Designing a helical minibinder for a fungal acyl carrier protein

The binding site on this fungal acyl carrier protein mixes exposed leucine, valine and methionine side chains with aspartates and glutamates. Nonpolar groups favor burial, whereas carboxylates are costly to remove from water unless they find polar partners. A binder has to accommodate both on the same, mostly helical surface.

Target sequence: MFRLALRAAPRYVRPVAVPRAMAVRAYSAASLTKEDVTSRVLDVLKSFEKVDASKLAPTSEFTADLGLDSLDAVEVVMAIEEEFAIEIPDAEADAIDSVDKAIEYVIKTPEAH

Starting binder sequence: ESERQRERRERVERGKRALREYMQALAAKRIVALRLGASARLLRDIRALFDEVHEAYKRATPDTPDAEIERLAERVRRLLAAQ

Backbone model:
Amino acid sequence: MFRLALRAAPRYVRPVAVPRAMAVRAYSAASLTKEDVTSRVLDVLKSFEKVDASKLAPTSEFTADLGLDSLDAVEVVMAIEEEFAIEIPDAEADAIDSVDKAIEYVIKTPEAH
Amino acid sequence: ESERQRERRERVERGKRALREYMQALAAKRIVALRLGASARLLRDIRALFDEVHEAYKRATPDTPDAEIERLAERVRRLLAAQ
């Protein structure tokens, strides 16, 4: 049993690959827009009870703006990994201390979906 | 990179990977503990041990003693078994 399954499943599981009316061009390997990544990262942060949505913005720093401590930050990064189906290397995960850094990492990661 | 340098780098990476796994296990334990209404004492102990493991992770070098990592691992395992 892996920690990711415990953390991600109960609260943030999206029920859907969103249906696309035109075709199935929104296939699982579909390109991610910055807008889509931003929205999904913000939604992940909103799932944390501690996070005040009124303080949540793409520029928000986990500790300074959202009041998240180091344990919370690990949980957030784990949730990002689950949301986008990626594994973030330790050194990169350590550097993700704000919403925009999480967005930047996901955007540059080819396997993210 | 010399053979010795490779061995030292691999040792650091193994140690850091283990310590990060302990951090992630403690984070997961906290989530479960919160759902089960765990005592304030257990939640405090999880955070305290997480902080100790996190400091060891940040300081890890090729010279970090395996015994240090093993002592932390044992403490993590005991805490994960706690209610």
């Amino acid at each position: 049993m892996f920690r990711l399954a415990l953390r991600a499943a109960p609260r943030y599981v999206r029920p859907v690959a969103v249906p696309r009316a035109m075709a199935v061009r929104a296939y699982s390997a579909a390109s991610l827009t910055k807008e889509d990544v931003t929205s999904r990262v913000l939604d992940v942060l909103k799932s944390f009870e501690k996070v005040d949505a009124s303080k949540l913005a793409p520029t928000s720093e986990f500790t300074a703006d959202l009041g998240l401590d180091s344990l919370d930050a690990v949980e957030v990064v784990m949730a990002i990994e689950e949301e986008f189906a990626i594994e973030i290397p330790d050194a990169e995960a350590d550097a993700i201390d704000s919403v925009d850094k999480a967005i930047e990492y996901v955007i540059k990661t080819p396997e993210a979906h | 990179e010399s053979e010795r340098q490779r061995e030292r780098r691999e040792r650091v990476e193994r140690g850091k990977r283990a310590l990060r796994e302990y951090m992630q296990a403690l984070a997961a334990k906290r989530i479960v503990a919160l759902r089960l209404g765990a005592s304030a004492r257990l939640l405090r102990d999880i955070r305290a041990l997480f902080d100790e493991v996190h400091e060891a992770y940040k300081r890890a070098t090729p010279d970090t003693p395996d015994a240090e990592i093993e002592r932390l691992a044992e403490r993590v395992r005991r805490l994960l078994a706690a209610q």

All structures here are modeled, so every effect on binding is a prediction and none is a measurement.

The 83-residue binder meets the target with helices 1 and 2. The target presents nonpolar L71, V74 and M78, polar S70, and acidic D69, D72, E75, E81, D90 and D94. Each design alters the current lead, meaning the best binder so far, and is compared with it.

1. F50H replaces a helix 2 phenylalanine that rests against target S70, L71 and V74. The change is computed to be unfavorable. The variant cannot be placed reliably on the target, so its contacts are unknown, but a smaller, more polar ring probably covers leucine and valine less well. The starting binder remains the current lead.

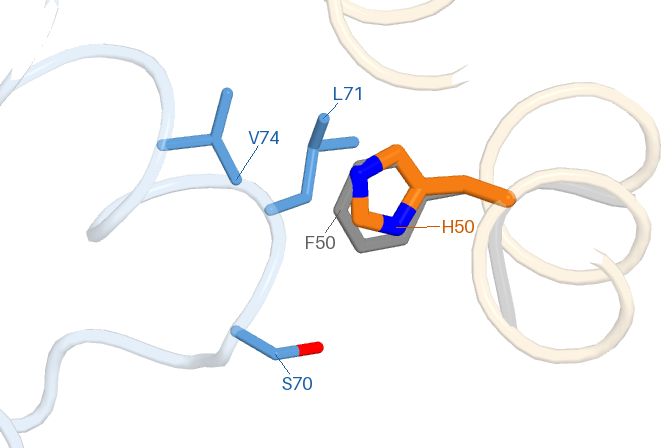
F50H is laid onto the earlier pose near target S70, L71 and V74, with the old side chain gray, the new one orange and target residues blue. Each close-up shows one of several predicted models, with close polar atoms joined by dashes; the text follows the consensus of the predictions, so the two can differ.

2. Q24E puts an acid in place of a helix 1 glutamine that contacts target M78. This is predicted to boost binding greatly. E24 still contacts M78 and lies near the like charge of target D90. The binder shifts, so that its R17 gains packing against D90 while its R20 loses a salt bridge to that residue. The repositioning may help, but the contacts do not readily explain so large a gain. This design becomes the current lead.

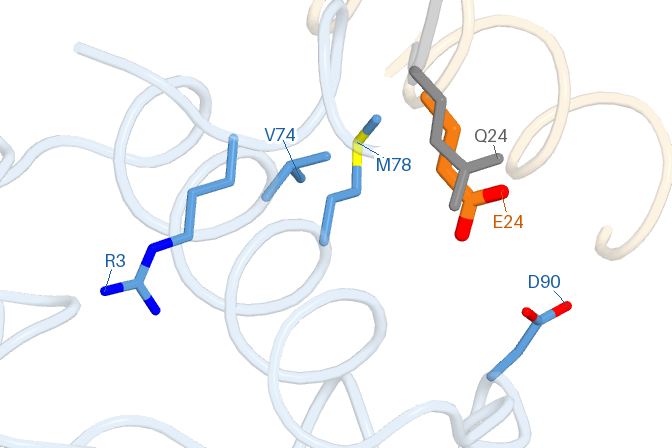
Q24E is shown with target R3, V74, M78 and D90.

3. R20H alters a helix 1 arginine that lies against target D90 and forms a salt bridge with D94. Affinity is expected to fall sharply. H20 hydrogen-bonds to both aspartates and still touches D90, but the pose moves and binder R17 loses its packing and salt bridge with D90. A shorter, mostly neutral histidine seems a poor substitute for a cation beside these acids. R20 stays.

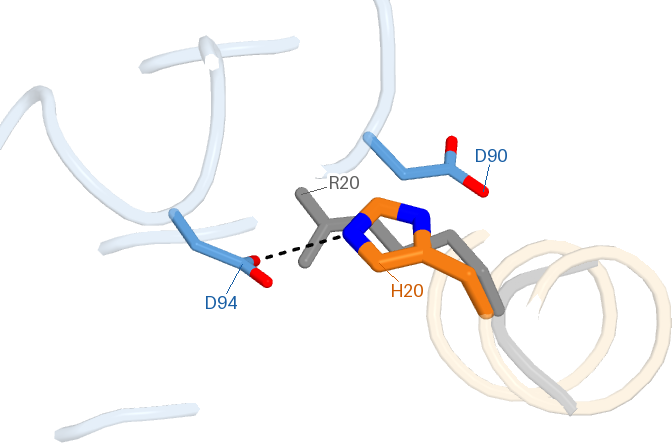
R20H appears with target D90 and D94, the old binder laid onto the new pose.

4. R47Q changes a helix 2 arginine that pairs with target D69 and touches L71. The change is computed to be favorable. Q47 keeps the L71 contact and gives up the salt bridge. Perhaps a slender, neutral amide sits beside the leucine at a lower desolvation cost than a charged group. The current lead is now Q24E/R47Q.

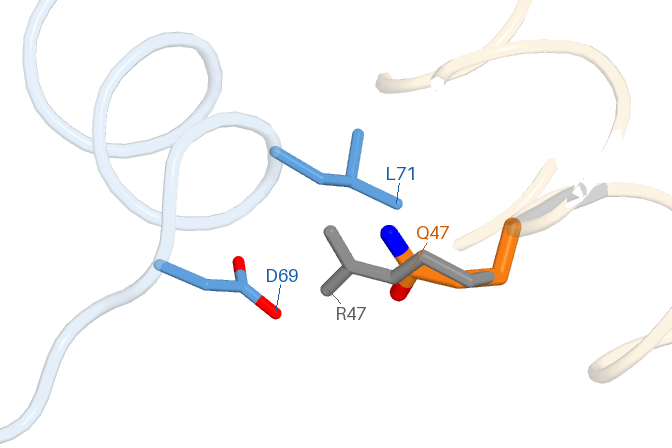
R47Q appears with target D69 and L71, the old binder laid onto the new pose.

5. E24L replaces the glutamate that contacts target M78 and sits near E81 and D90. Binding is predicted to diminish. L24 only grazes target V74, M78 and D90, and in the shifted pose binder H54 gains a hydrogen bond to target S70. Although leucine removes the apparent repulsion, its branched shape may fit M78 less well. The current lead keeps E24.

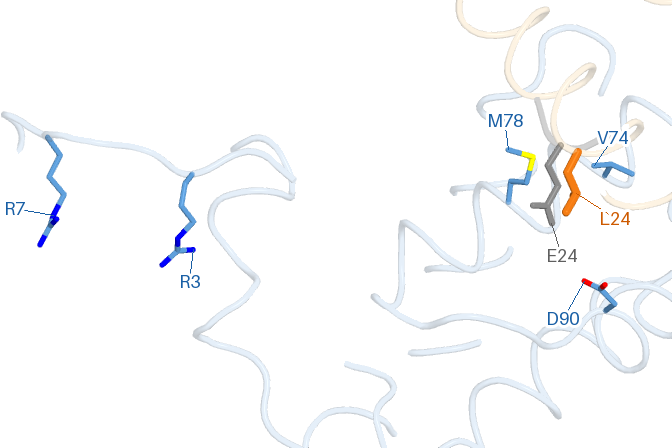
E24L is shown with target R3, R7, V74, M78 and D90.

6. I31E exchanges a helix 1 isoleucine that lies against target E75. This is expected to reduce affinity substantially, and no dependable bound arrangement emerges. A likely cause is that nonpolar packing gives way to a carboxylate facing another carboxylate. I31 is retained.

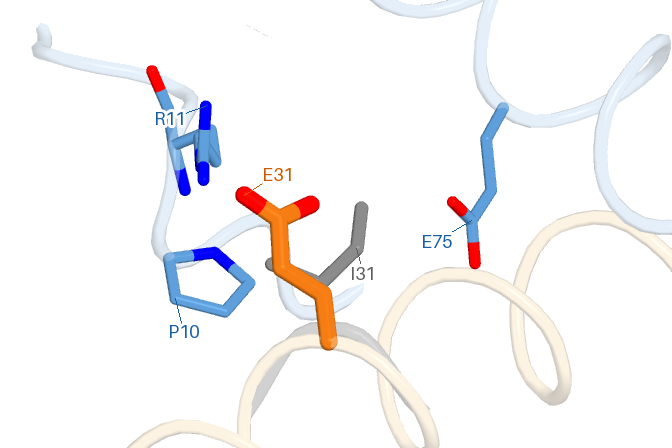
I31E is laid onto the earlier pose beside target P10, R11 and E75.

7. Q47I substitutes isoleucine for the glutamine touching target L71. The result is computed to be strongly unfavorable, with the binder's placement left uncertain. Isoleucine branches close to the backbone and has no polar tip, which may suit neither the available space nor nearby target D69. Q47 stays.

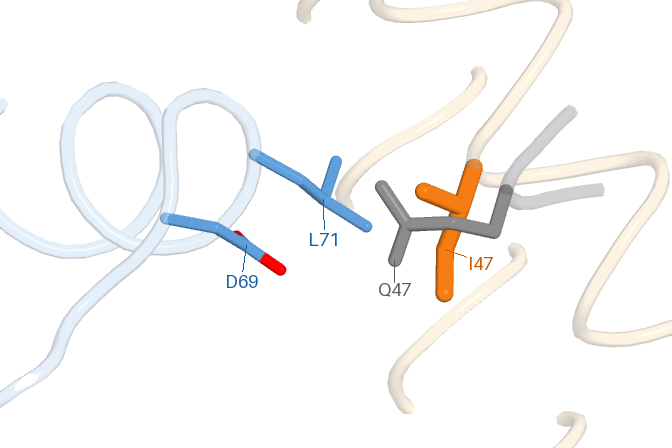
Q47I is shown with target D69 and L71.

8. V32I enlarges a helix 1 valine that has no consistent contact with the target. Predicted binding is essentially unchanged. I32 makes no lasting contact either, so the extra carbon probably has little to engage. The change is not carried forward.

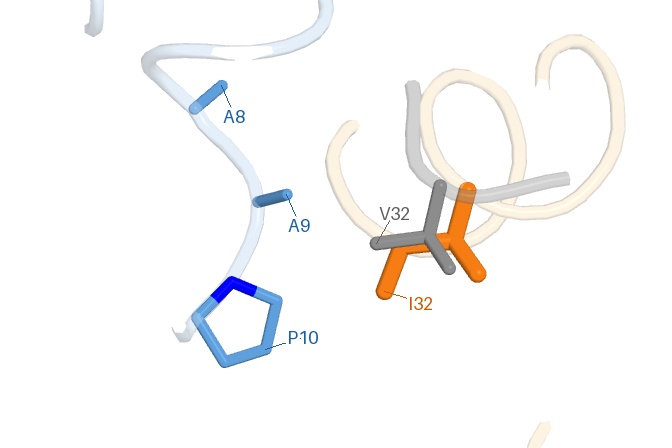
V32I is shown with target A8, A9 and P10.

9. K29I replaces a helix 1 lysine that also lacks a regular partner on the target. The change is predicted to diminish binding. I29 finds no partner, yet the pose shifts. The contacts do not explain the loss, though removing positive charge could weaken longer-range attraction to the acidic site. K29 is kept.

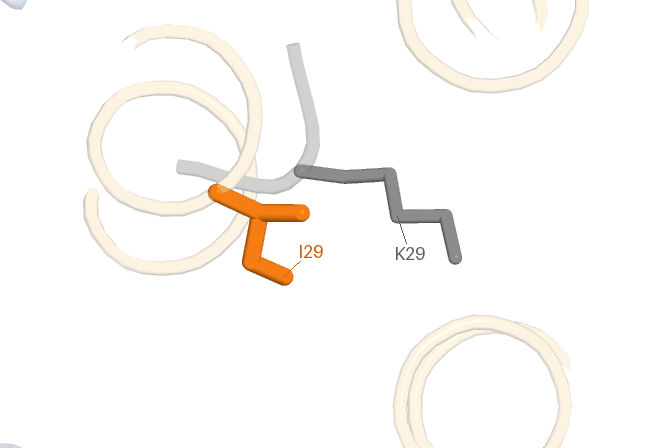
K29I is shown with no target residue close enough to be drawn.

10. A27G removes a helix 1 methyl group that sits against target V74 in the current lead. A large reduction in affinity is expected, and the modeled complex becomes unreliable. Glycine could both leave a gap over the valine and loosen the helix, effects that this design cannot separate. A27 remains.

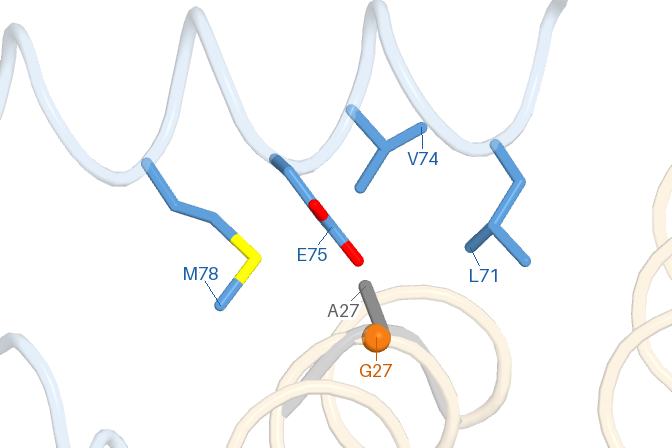
A27G is laid onto the earlier pose near target L71, V74, E75 and M78.

11. R17M changes a helix 1 arginine that both leans on target D90 and forms a salt bridge with it. This is computed to be unfavorable. The binder moves, and M17 only brushes D90. Methionine preserves much of arginine's length, which points to the missing charged tip as the cause. The current lead keeps R17.

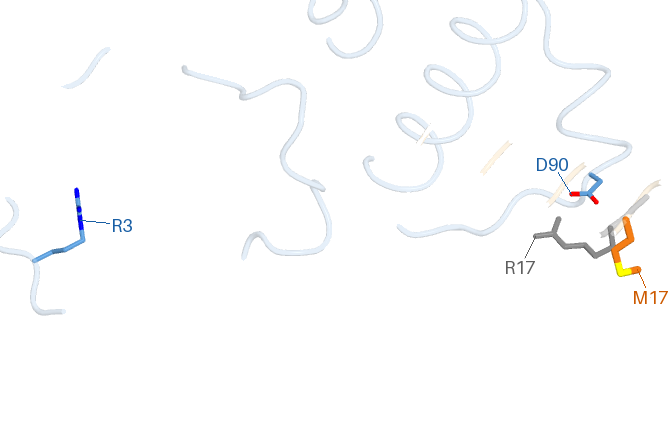
R17M is shown with target R3 and D90.

12. Y57E replaces a helix 2 tyrosine that lies against target D94 and hydrogen-bonds to it. Binding is predicted to diminish markedly, and the variant has no well-defined position on the target. Glutamate lacks both the ring and the hydroxyl donor, and it probably repels D94 as well. Y57 stays.

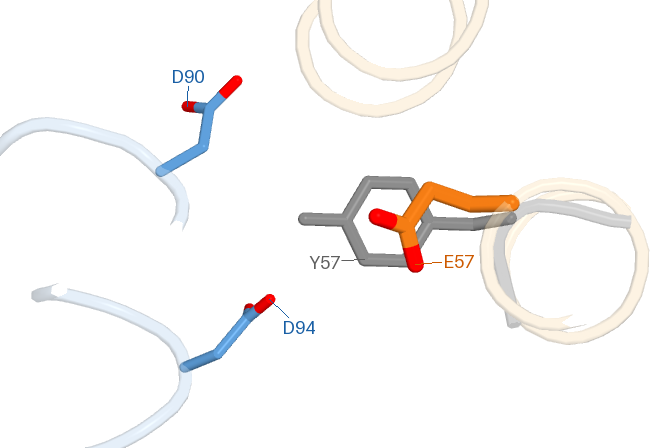
Y57E is laid onto the earlier pose beside target D90 and D94.

13. R35V alters a helix 1 arginine that touches target P10 in the starting binder but has no persistent contact in the current lead. The change is expected to reduce affinity. V35 has no persistent contact either, so direct interactions offer no explanation. Lost positive charge or valine's weaker preference for helices may contribute. R35 is retained.

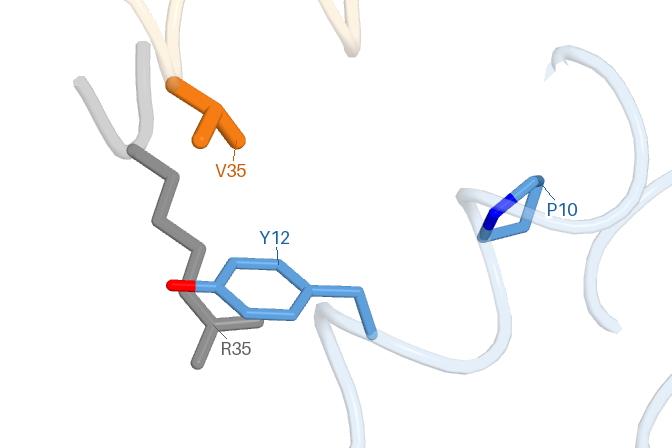
R35V is shown with target P10 and Y12.

14. Q47Y puts an aromatic ring in place of the glutamine next to target L71. It is computed to be highly unfavorable. Y47 contacts target L71 and D69 and hydrogen-bonds to the latter, but the pose shifts and binder A27 loses its contact with target V74. The bulky ring appears to gain local interactions at the expense of the overall fit. The current lead keeps Q47.

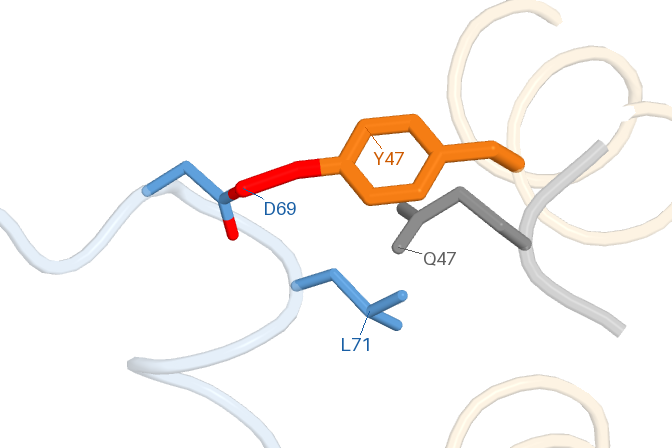
Q47Y is shown with target D69 and L71.

15. F50D introduces aspartate where phenylalanine covers target S70, L71 and V74. Predicted binding diminishes steeply, and no trustworthy pose is found. A short, charged side chain would probably leave the nonpolar patch uncovered while bringing another acid toward an acidic surface. F50 stays.

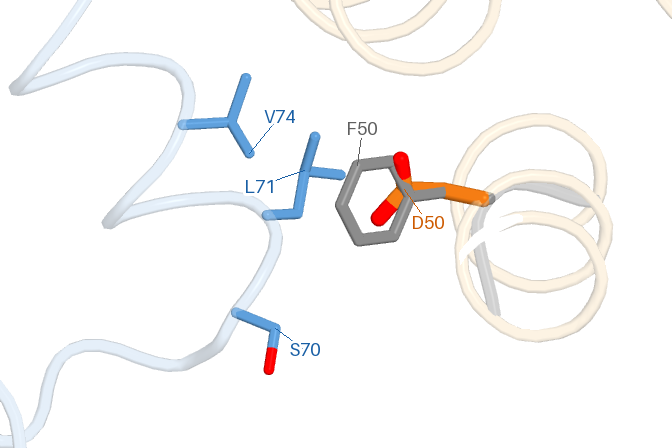
F50D is laid onto the earlier pose near target S70, L71 and V74.

16. F50I swaps the same ring, with its contacts to target S70, L71 and V74, for an aliphatic side chain. This is expected to reduce affinity greatly. The bound geometry is uncertain, but hydrophobicity alone seems insufficient here, since isoleucine lacks the reach and flat face of phenylalanine. The change is dropped.

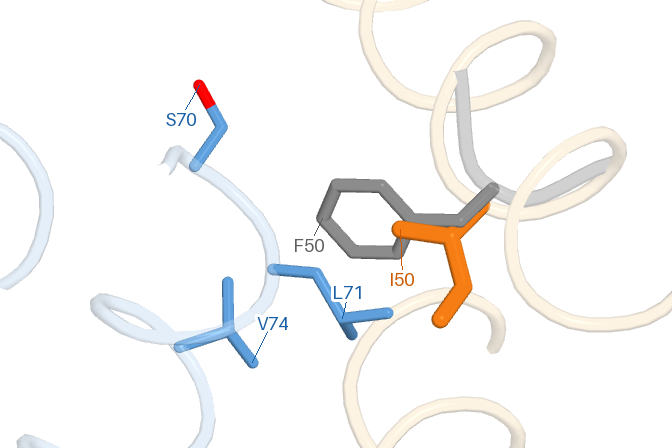
F50I is overlaid on the earlier pose with target S70, L71 and V74.

17. F50V places valine at the position facing target S70, L71 and V74. The change is computed to be very unfavorable, again without a reliable pose. Valine presumably falls short of the patch, as isoleucine may. Histidine's milder penalty is consistent with a preference for a ring, although that comparison is against the starting binder. F50 is kept.

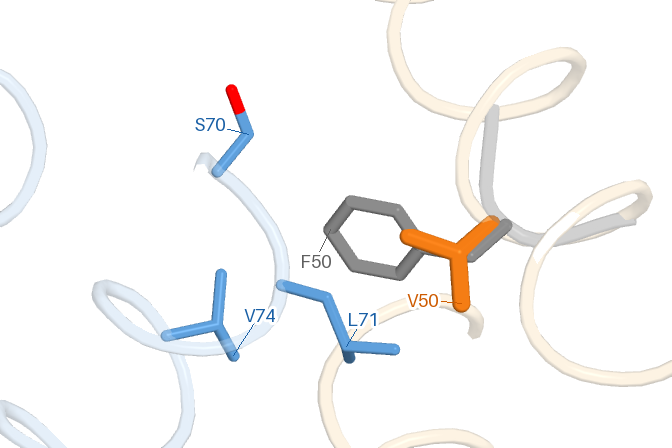
F50V is laid onto the earlier pose beside target S70, L71 and V74.

18. R17N substitutes a short amide for the arginine that contacts and ion-pairs with target D90. It is predicted to diminish binding severely. The pose shifts, and N17 hardly reaches D90. Methionine and asparagine both lack the charge, so the larger penalty here suggests that length or helix preference also matters. R17 remains.

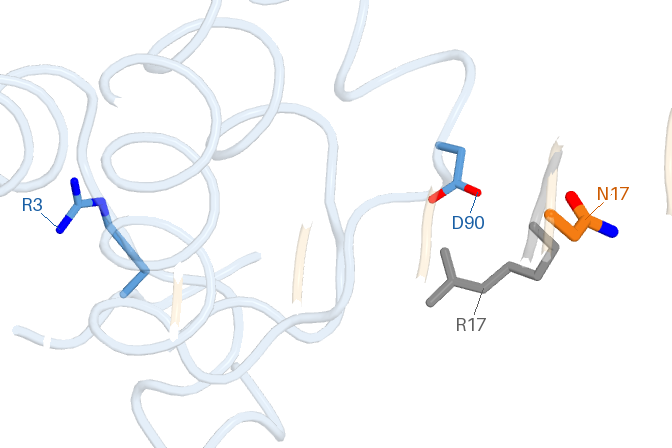
R17N is shown with target R3 and D90.

19. R30A trims a helix 1 arginine that lies along target L71 and forms salt bridges with D72 and E75. Affinity is expected to be much reduced, and the binder can no longer be positioned with confidence. Arginine probably serves both chemistries of this site, with its hydrocarbon stem on the leucine and its charged tip at the acids, and alanine replaces neither. R30 stays.

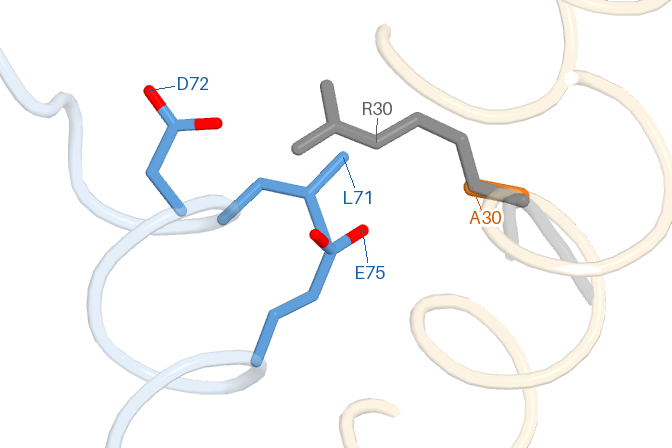
R30A is laid onto the earlier pose near target L71, D72 and E75.

The best design overall is Q24E/R47Q. Its interface is modeled with confidence, and together its changes are expected to enhance affinity greatly over the starting binder.

Final binder sequence: ESERQRERRERVERGKRALREYMEALAAKRIVALRLGASARLLRDIQALFDEVHEAYKRATPDTPDAEIERLAERVRRLLAAQ

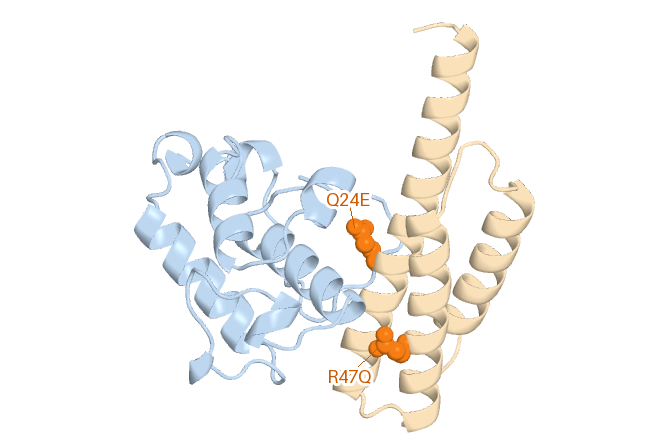
The whole final complex is shown with the target pale blue, the binder pale orange and the Q24E/R47Q side chains as orange spheres.

For this target, the predictions favor a closely fitted nonpolar center bordered by partners for the acids. At the center, binder position 50 calls for a phenylalanine ring over target S70, L71 and V74, and position 27 for a methyl group against V74. Around them, the favored side chains are long cations at binder positions 17, 20 and 30, pairing respectively with target D90, with D94, and with D72 and E75. Binder Y57 adds a ring and a hydrogen bond at target D94, and binder I31 supplies nonpolar packing against target E75.

Simple charge matching is an incomplete guide. The predictions prefer glutamate at binder position 24, against target M78, despite the neighboring acids. At position 47 they prefer glutamine, against target L71, over a salt-bridging arginine. They argue against acids at binder positions 31, 50 and 57, smaller side chains at 50, glycine at 27, leucine at 24, and beta-branched or aromatic residues at 47. They also disfavor giving up binder R17, R20 or R30, or trading K29 and R35 for branched nonpolar residues, even though these last two make no lasting contact with the target.